The target was the beta subunit of DNA polymerase III from Hyphomicrobiales: MTTTSASLKPRSRAEVLDRLRSEADAVKALGVTSLYLFGSALRDEIGPASDVDVFVDYDPQGPFNAFDLVAAKRHLEEQLGVRVDLTTRRGLHPLIRAEVEKTALRVF

The starting design was a 69-residue minibinder: SKFSKKEVIDELKEMAKKNGSENEEAVKEVKKIFSEDKSKEVVDKLEELLVTILGDEDLAKNLVKILLQ

Co-folded model of the target and the binder:
Amino acid sequence: MTTTSASLKPRSRAEVLDRLRSEADAVKALGVTSLYLFGSALRDEIGPASDVDVFVDYDPQGPFNAFDLVAAKRHLEEQLGVRVDLTTRRGLHPLIRAEVEKTALRVF
Amino acid sequence: SKFSKKEVIDELKEMAKKNGSENEEAVKEVKKIFSEDKSKEVVDKLEELLVTILGDEDLAKNLVKILLQ
Repeated sequence: MTTTSASLKPRSRAEVLDRLRSEADAVKALGVTSLYLFGSALRDEIGPASDVDVFVDYDPQGPFNAFDLVAAKRHLEEQLGVRVDLTTRRGLHPLIRAEVEKTALRVF
Repeated sequence: SKFSKKEVIDELKEMAKKNGSENEEAVKEVKKIFSEDKSKEVVDKLEELLVTILGDEDLAKNLVKILLQ
């Protein structure tokens, strides 16, 4: 049976999604309004060296800042047991932004 | 948020690597500004560099506000 231990790397998209959804309240408390999964984890192509790619929205009129982004990244890494590449929607590389926005899966 | 200056710089370096190697120079300049005077000219340059690193103008502006407190 798959353990819920933070020391075990998730092996499937479903497992990544379950863990991300479990952290919704904590991540929202940091100022995140929505979170999206993209990249290899979304495509269920999780290998030993894979990161989990996410981007977030926040209220641009509010106080959300890079410290909060770092805190969200570190929290997710601790709870998921895997490196998380966390950025904001505007922080997505311009060359991939349109495609990622079209194909990403909204987690919350 | 209670991050040390080093922790912030380390995370900005990680983000810069994802956006290309030229952002490593921008991170070095942010580190230097962190230790210097906070004149208006320096603050304006810091915000510009943070926009380059973060790719997100609002996120950069909010960080500058925190750094000036």

The site covered the target's helical stretch from A66 to R74, the preceding loop from Y58 to N65, and nearby T88 and R90. The binder met it mainly with helices 1 and 4 and the loop leading into helix 4. All structures and outcomes here came from computer predictions, not measurements.

## Candidate 1: V8Y, E14L, N62Q

Binder V8 rested on target F67, E14 had no regular partner, and N62 hydrogen-bonded to the backbone of target G62 and F64. Predicted binding was weaker, with no reliable placement of the binder. Glutamine may have overreached the backbone groups that asparagine fitted, though the other replacements could also be responsible.

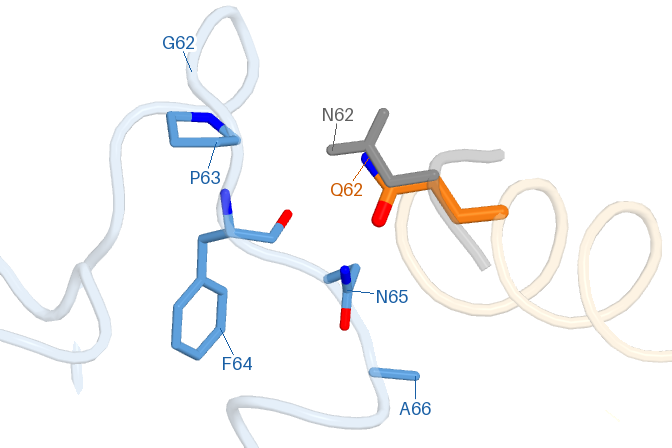
N62Q beside target G62 through A66, with the old side chain gray, the new one orange and target residues blue. The close-ups each come from a single predicted structure, whose polar contacts are dashed; the text follows the consensus of the predictions, so the two can differ.

## Candidate 2: S1F, D58E, L63V

Binder S1 grazed target F67 and D68, D58 lay against target Y58 and P60, and L63 covered target A66 and F67. The trio weakened predicted binding and left the docking uncertain. One possible cause was valine's shorter reach toward that nonpolar patch.

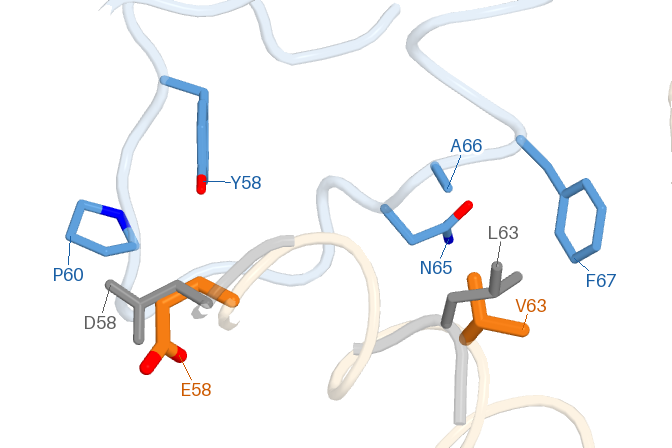
L63V and D58E near target Y58, P60, A66 and F67.

## Candidate 3: V8L, N19Q, I66A

Binder V8 and I66 both touched target F67, I66 also met target N65, and N19 had no lasting contact. Predicted binding was stronger, and all three were carried forward. L8 reached target A66 as well as F67, while the new alanine only brushed target N65 and Q19 skimmed target G91. Binder E11 gained a salt bridge to target R74. Fuller coverage by leucine plausibly helped.

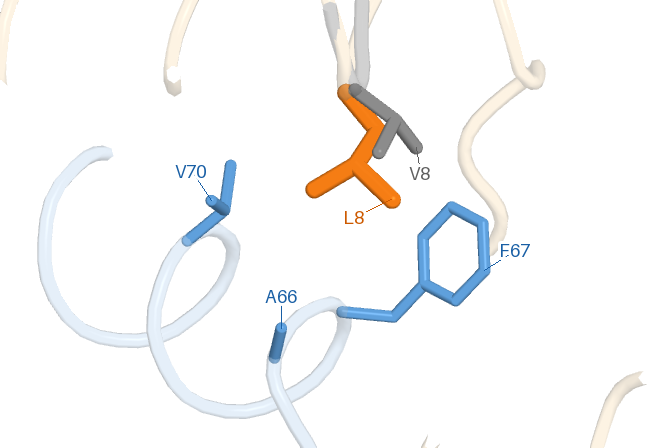
V8L beside target A66, F67 and V70.

## Candidate 4: F3M, K5P, K61R

Binder F3 spanned target F67, V70, A71 and R74, while neither lysine engaged the target consistently. Predicted binding was essentially unchanged, so candidate 3 remained the best design so far. M3 kept only target F67 and V70, but a new salt bridge from binder E7 to target R74 may have compensated.

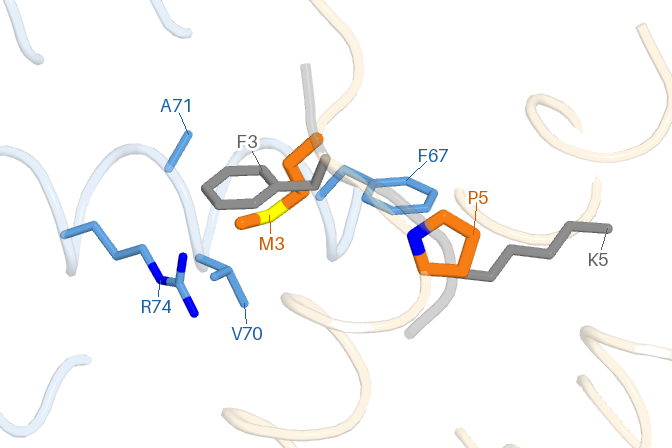
F3M and K5P near target F67, V70, A71 and R74.

## Candidate 5: F3L, E14K, D56E, L59F

Binder D56 hydrogen-bonded to target Y58 and T88, and L59 nestled against target Y58 and F64 through A66. F3 lay along the target helix, and E14 just reached target R83. Predicted binding became much weaker, and no dependable complex emerged. Larger side chains at 56 and 59 may have crowded a close fit.

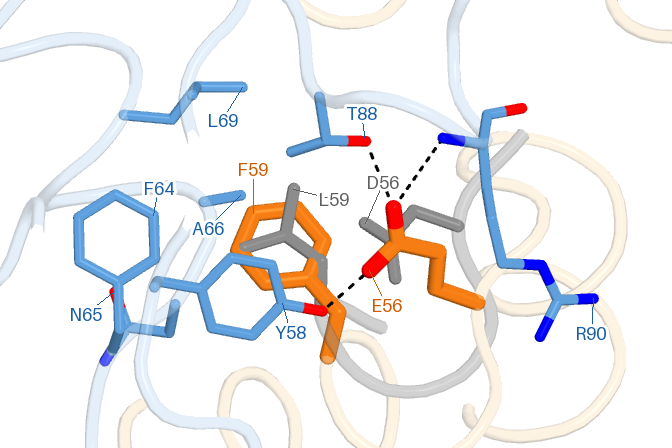
L59F and D56E near target Y58, F64, A66, T88 and R90.

## Candidate 6: E7R, E11R, M15E

Binder E11 touched target V70 and formed salt bridges with target K73 and R74. E7 had marginal contact with target R74, as did M15 with target L69, V70 and L86. The replacements made little difference to predicted binding and were dropped. The binder shifted, leaving all three new residues without stable partners and F3 off its patch. Binder E24 paired with target R74 and V27 met target F67, perhaps offsetting the losses.

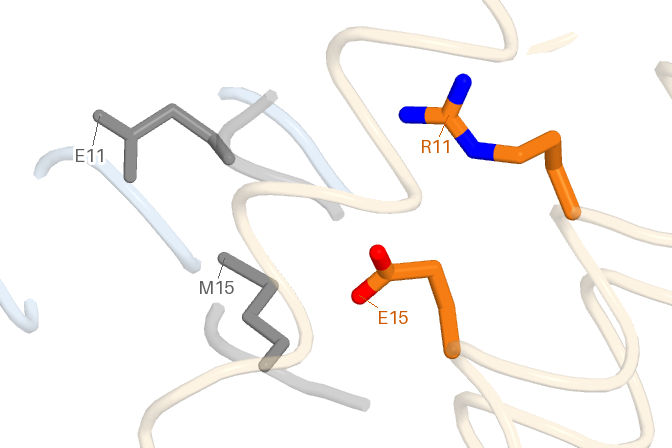
E11R and M15E, with the old binder overlaid on the new pose.

## Candidate 7: K18L, D56T, D58L

Binder K18 formed salt bridges with target D51 and D85, D56 bonded to target Y58 and T88, and D58 touched target P60. The result was far weaker predicted binding, without a trustworthy pose. Removing three charged groups probably cost important polar contacts, but their separate contributions were unresolved.

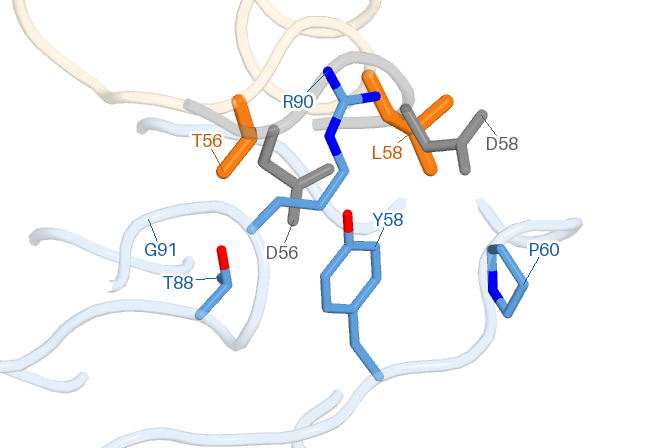
D56T and D58L near target Y58, P60, T88 and R90.

## Candidate 8: F3M, K6L, S21K, L49F

Only binder F3 had regular contacts, with target F67, V70, A71 and R74. Predicted binding strengthened, making this the best design so far. None of the new side chains held a contact, although binder E7 gained a salt bridge to target R74. The contacts did not readily explain the improvement.

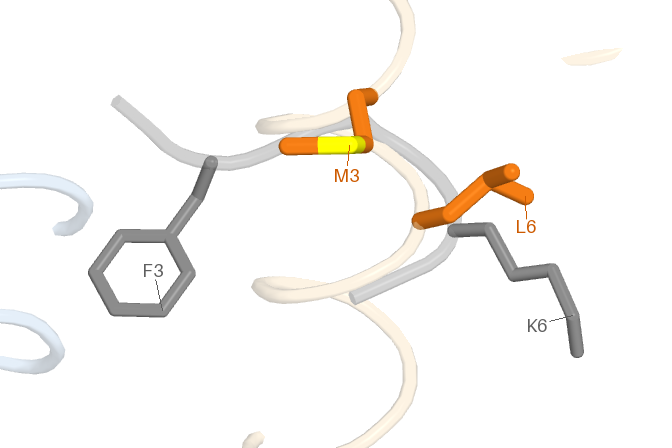
F3M and K6L, with the old binder overlaid on the new pose.

## Candidate 9: E11H

Binder E11 lay against target V70 and K73, with salt bridges to target K73 and R74. This single replacement gave stronger predicted binding and was kept. Histidine retained the packing without the salt bridges. Its ring may have suited valine and the hydrocarbon stem of lysine better than a carboxylate did.

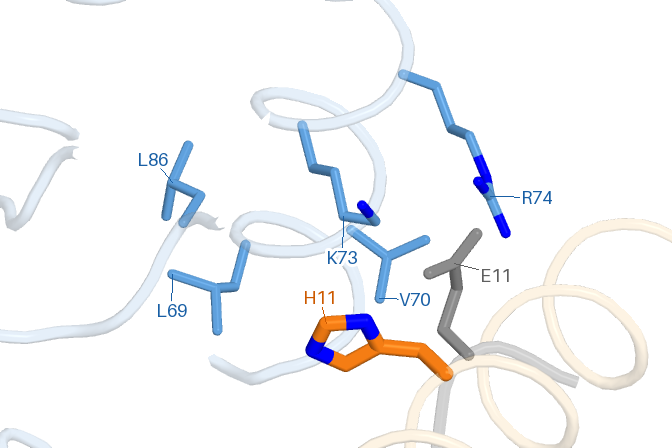
E11H beside target V70, K73 and R74.

## Candidate 10: K5P, L8F, L63Y

All three old binder residues touched target F67, and both leucines also met target A66. Predicted binding was stronger, and the set was carried forward. F8 extended to target V70, Y63 lay against target N65 and F67, and P5 made no persistent contact. Binder M3 settled onto target F67 and V70, and S1 gained a backbone hydrogen bond to target R74. The aromatic rings likely covered this nonpolar surface more fully.

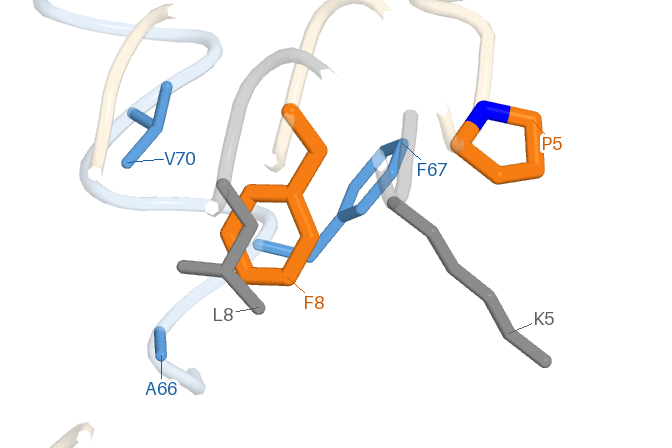
L8F and K5P near target A66, F67 and V70.

## Candidate 11: K40R

Binder K40, in helix 3, had no regular target partner. Predicted binding stayed about level, and lysine was retained. Arginine found no partner either, as expected for a charge-preserving replacement outside the interface.

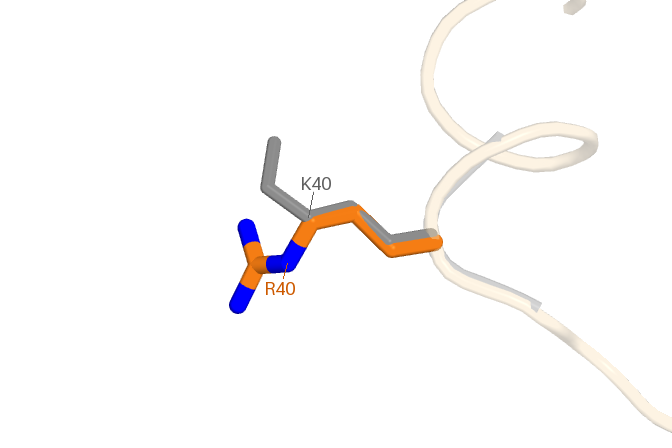
K40R, with no target residue close enough to draw.

## Candidate 12: F8L, E57P, Y63L

Binder F8 covered target A66, F67 and V70, Y63 met target N65 and F67, and E57 grazed target R90. Much weaker predicted binding followed. L8 kept the same partners, L63 touched target A66 and F67, and P57 leaned on target R90. Binder S1 and E7 lost their bonds to target R74, and gains elsewhere did not compensate. Smaller side chains may have seated helix 1 less well.

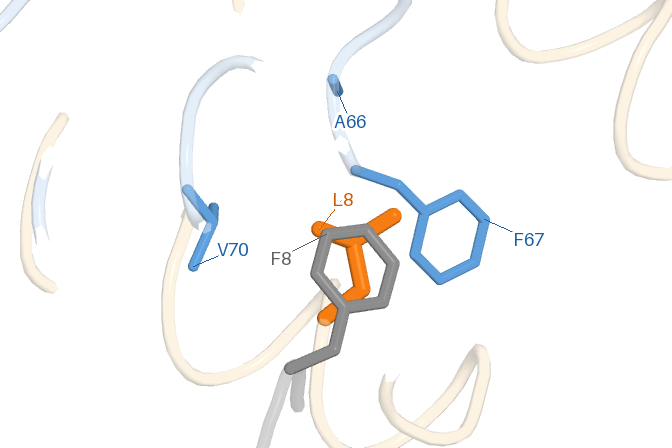
F8L beside target A66, F67 and V70.

## Candidate 13: N62Y

Binder N62 touched target N65 and hydrogen-bonded to the backbone of target P60, G62 and F64. This replacement alone made predicted binding far weaker, with no credible docking. A small amide can both donate and accept hydrogen bonds within a loop, and tyrosine was probably too bulky to do the same job.

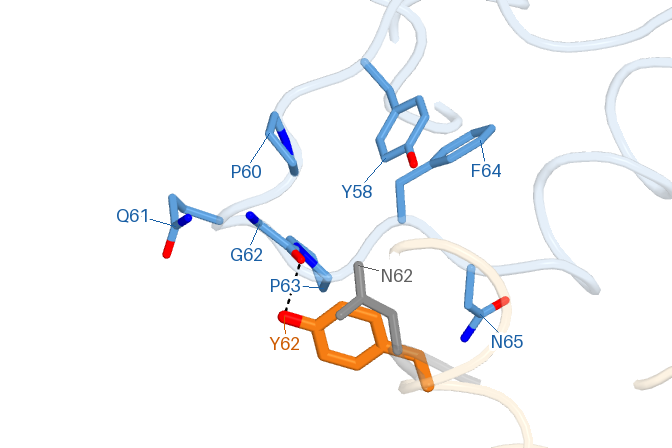
N62Y beside the target loop from Y58 to N65.

## Candidate 14: F8Y, N62D, Y63A

Binder F8 and Y63 both contacted target F67, while N62 held the target loop's backbone. Predicted binding was much weaker, and the binder's position was unresolved. Aspartate cannot normally donate hydrogen bonds to backbone carbonyls, alanine offers little surface, and tyrosine brought a hydroxyl to a nonpolar patch. Any of these could have contributed.

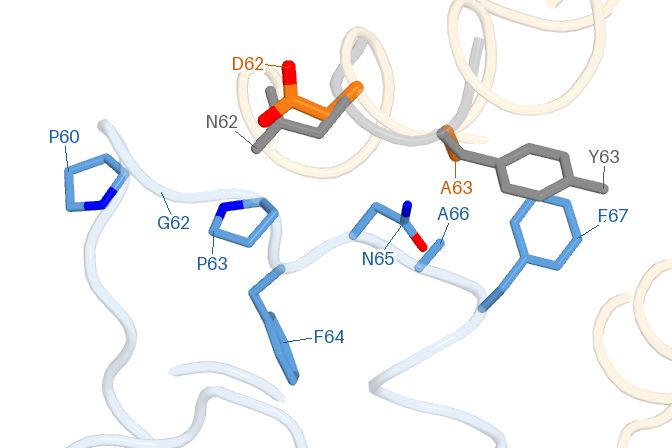
N62D and Y63A near target P60, G62, F64, N65 and F67.

## Candidate 15: L12I, E57Y, Y63T

Binder L12 and E57 lightly touched target V70 and R90, respectively, and Y63 lay against target N65 and F67. Together, the replacements greatly weakened predicted binding. I12 and Y57 held no contacts, while T63 touched target A66 and F67 and hydrogen-bonded to the A66 backbone. That bond may have been poor compensation for the ring, and binder S1 and M3 also lost target R74.

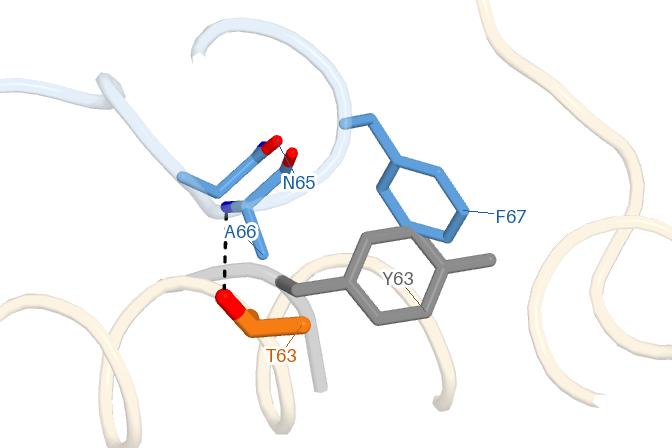
Y63T beside target N65, A66 and F67.

## Candidate 16: L50M, L59A, Y63E

Binder L50 touched target A66, Y63 met target N65 and F67, and L59 sat among target Y58, F64, N65, A66, L69 and T88. Predicted binding came out far weaker, with no convincing pose. Alanine probably left a cavity, and glutamate would have put charge beside target F67.

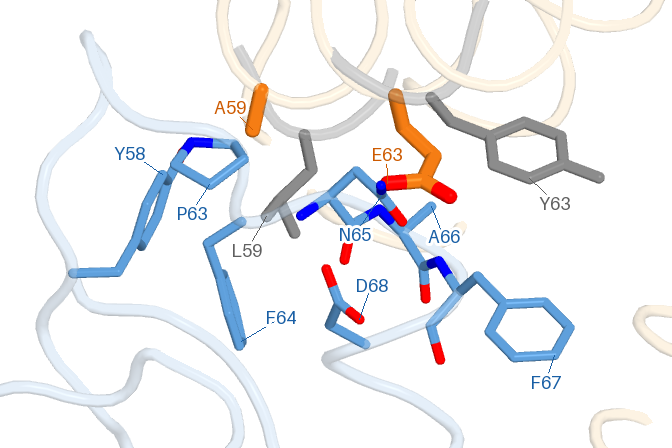
L59A and Y63E near target Y58, F64, A66 and F67, with the variant overlaid on the earlier design's pose.

## Candidate 17: F8L

Binder F8 rested on target A66, F67 and V70. With just this replacement, predicted binding was much weaker. Leucine reached the same residues, but binder S1 lost target R74, M15 lost target K73, and L59 lost its packing against target A66. The ring apparently helped seat the wider interface. This replacement could also account for candidate 12's decline, leaving Y63's own contribution uncertain.

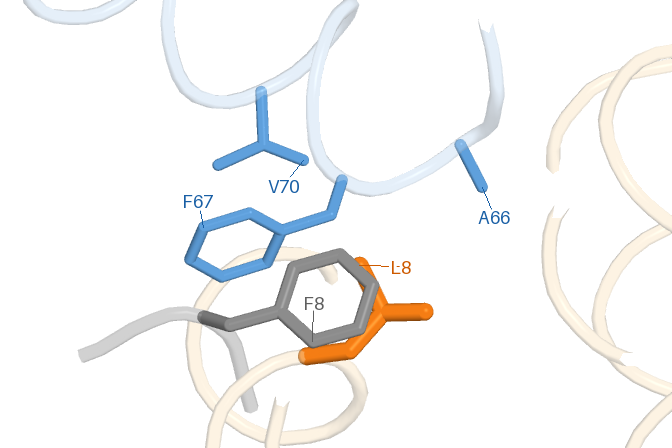
F8L beside target A66, F67 and V70.

## What the predictions favor

Candidate 10 was the best overall, with a confidently modelled interface and far stronger predicted binding than the start: SKMSPLEFIDHLKEMAKKQGKENEEAVKEVKKIFSEDKSKEVVDKLEEFLVTILGDEDLAKNYVKALLQ

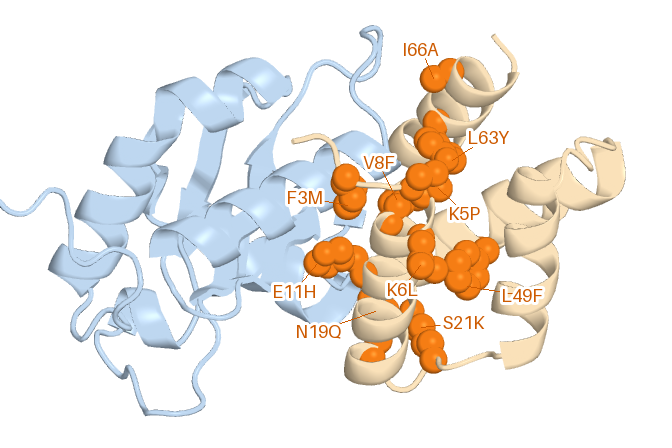
The final complex, with the target pale blue, the binder pale orange and side chains differing from the start as orange spheres.

The predictions favor nonpolar coverage of target A66, F67 and V70, with phenylalanine rather than leucine at binder position 8. They also favor histidine over glutamate at 11, and a small amide, asparagine, at 62 to bond with the target loop's backbone. These preferences had support from single replacements.

On evidence from combined replacements and contacts, the predictions also favor binder L59 in the hollow beside target Y58 and F64, D56 bonded to target Y58 and T88, and Y63 against target N65 and F67. Around the edge, binder K18 paired with target D51 and D85, D58 with target R90, and E7 with target R74.

The clearest things to avoid are tyrosine at binder position 62 and leucine in place of F8. More tentatively, avoid resizing 56 or 59, or putting a small or acidic residue at 63.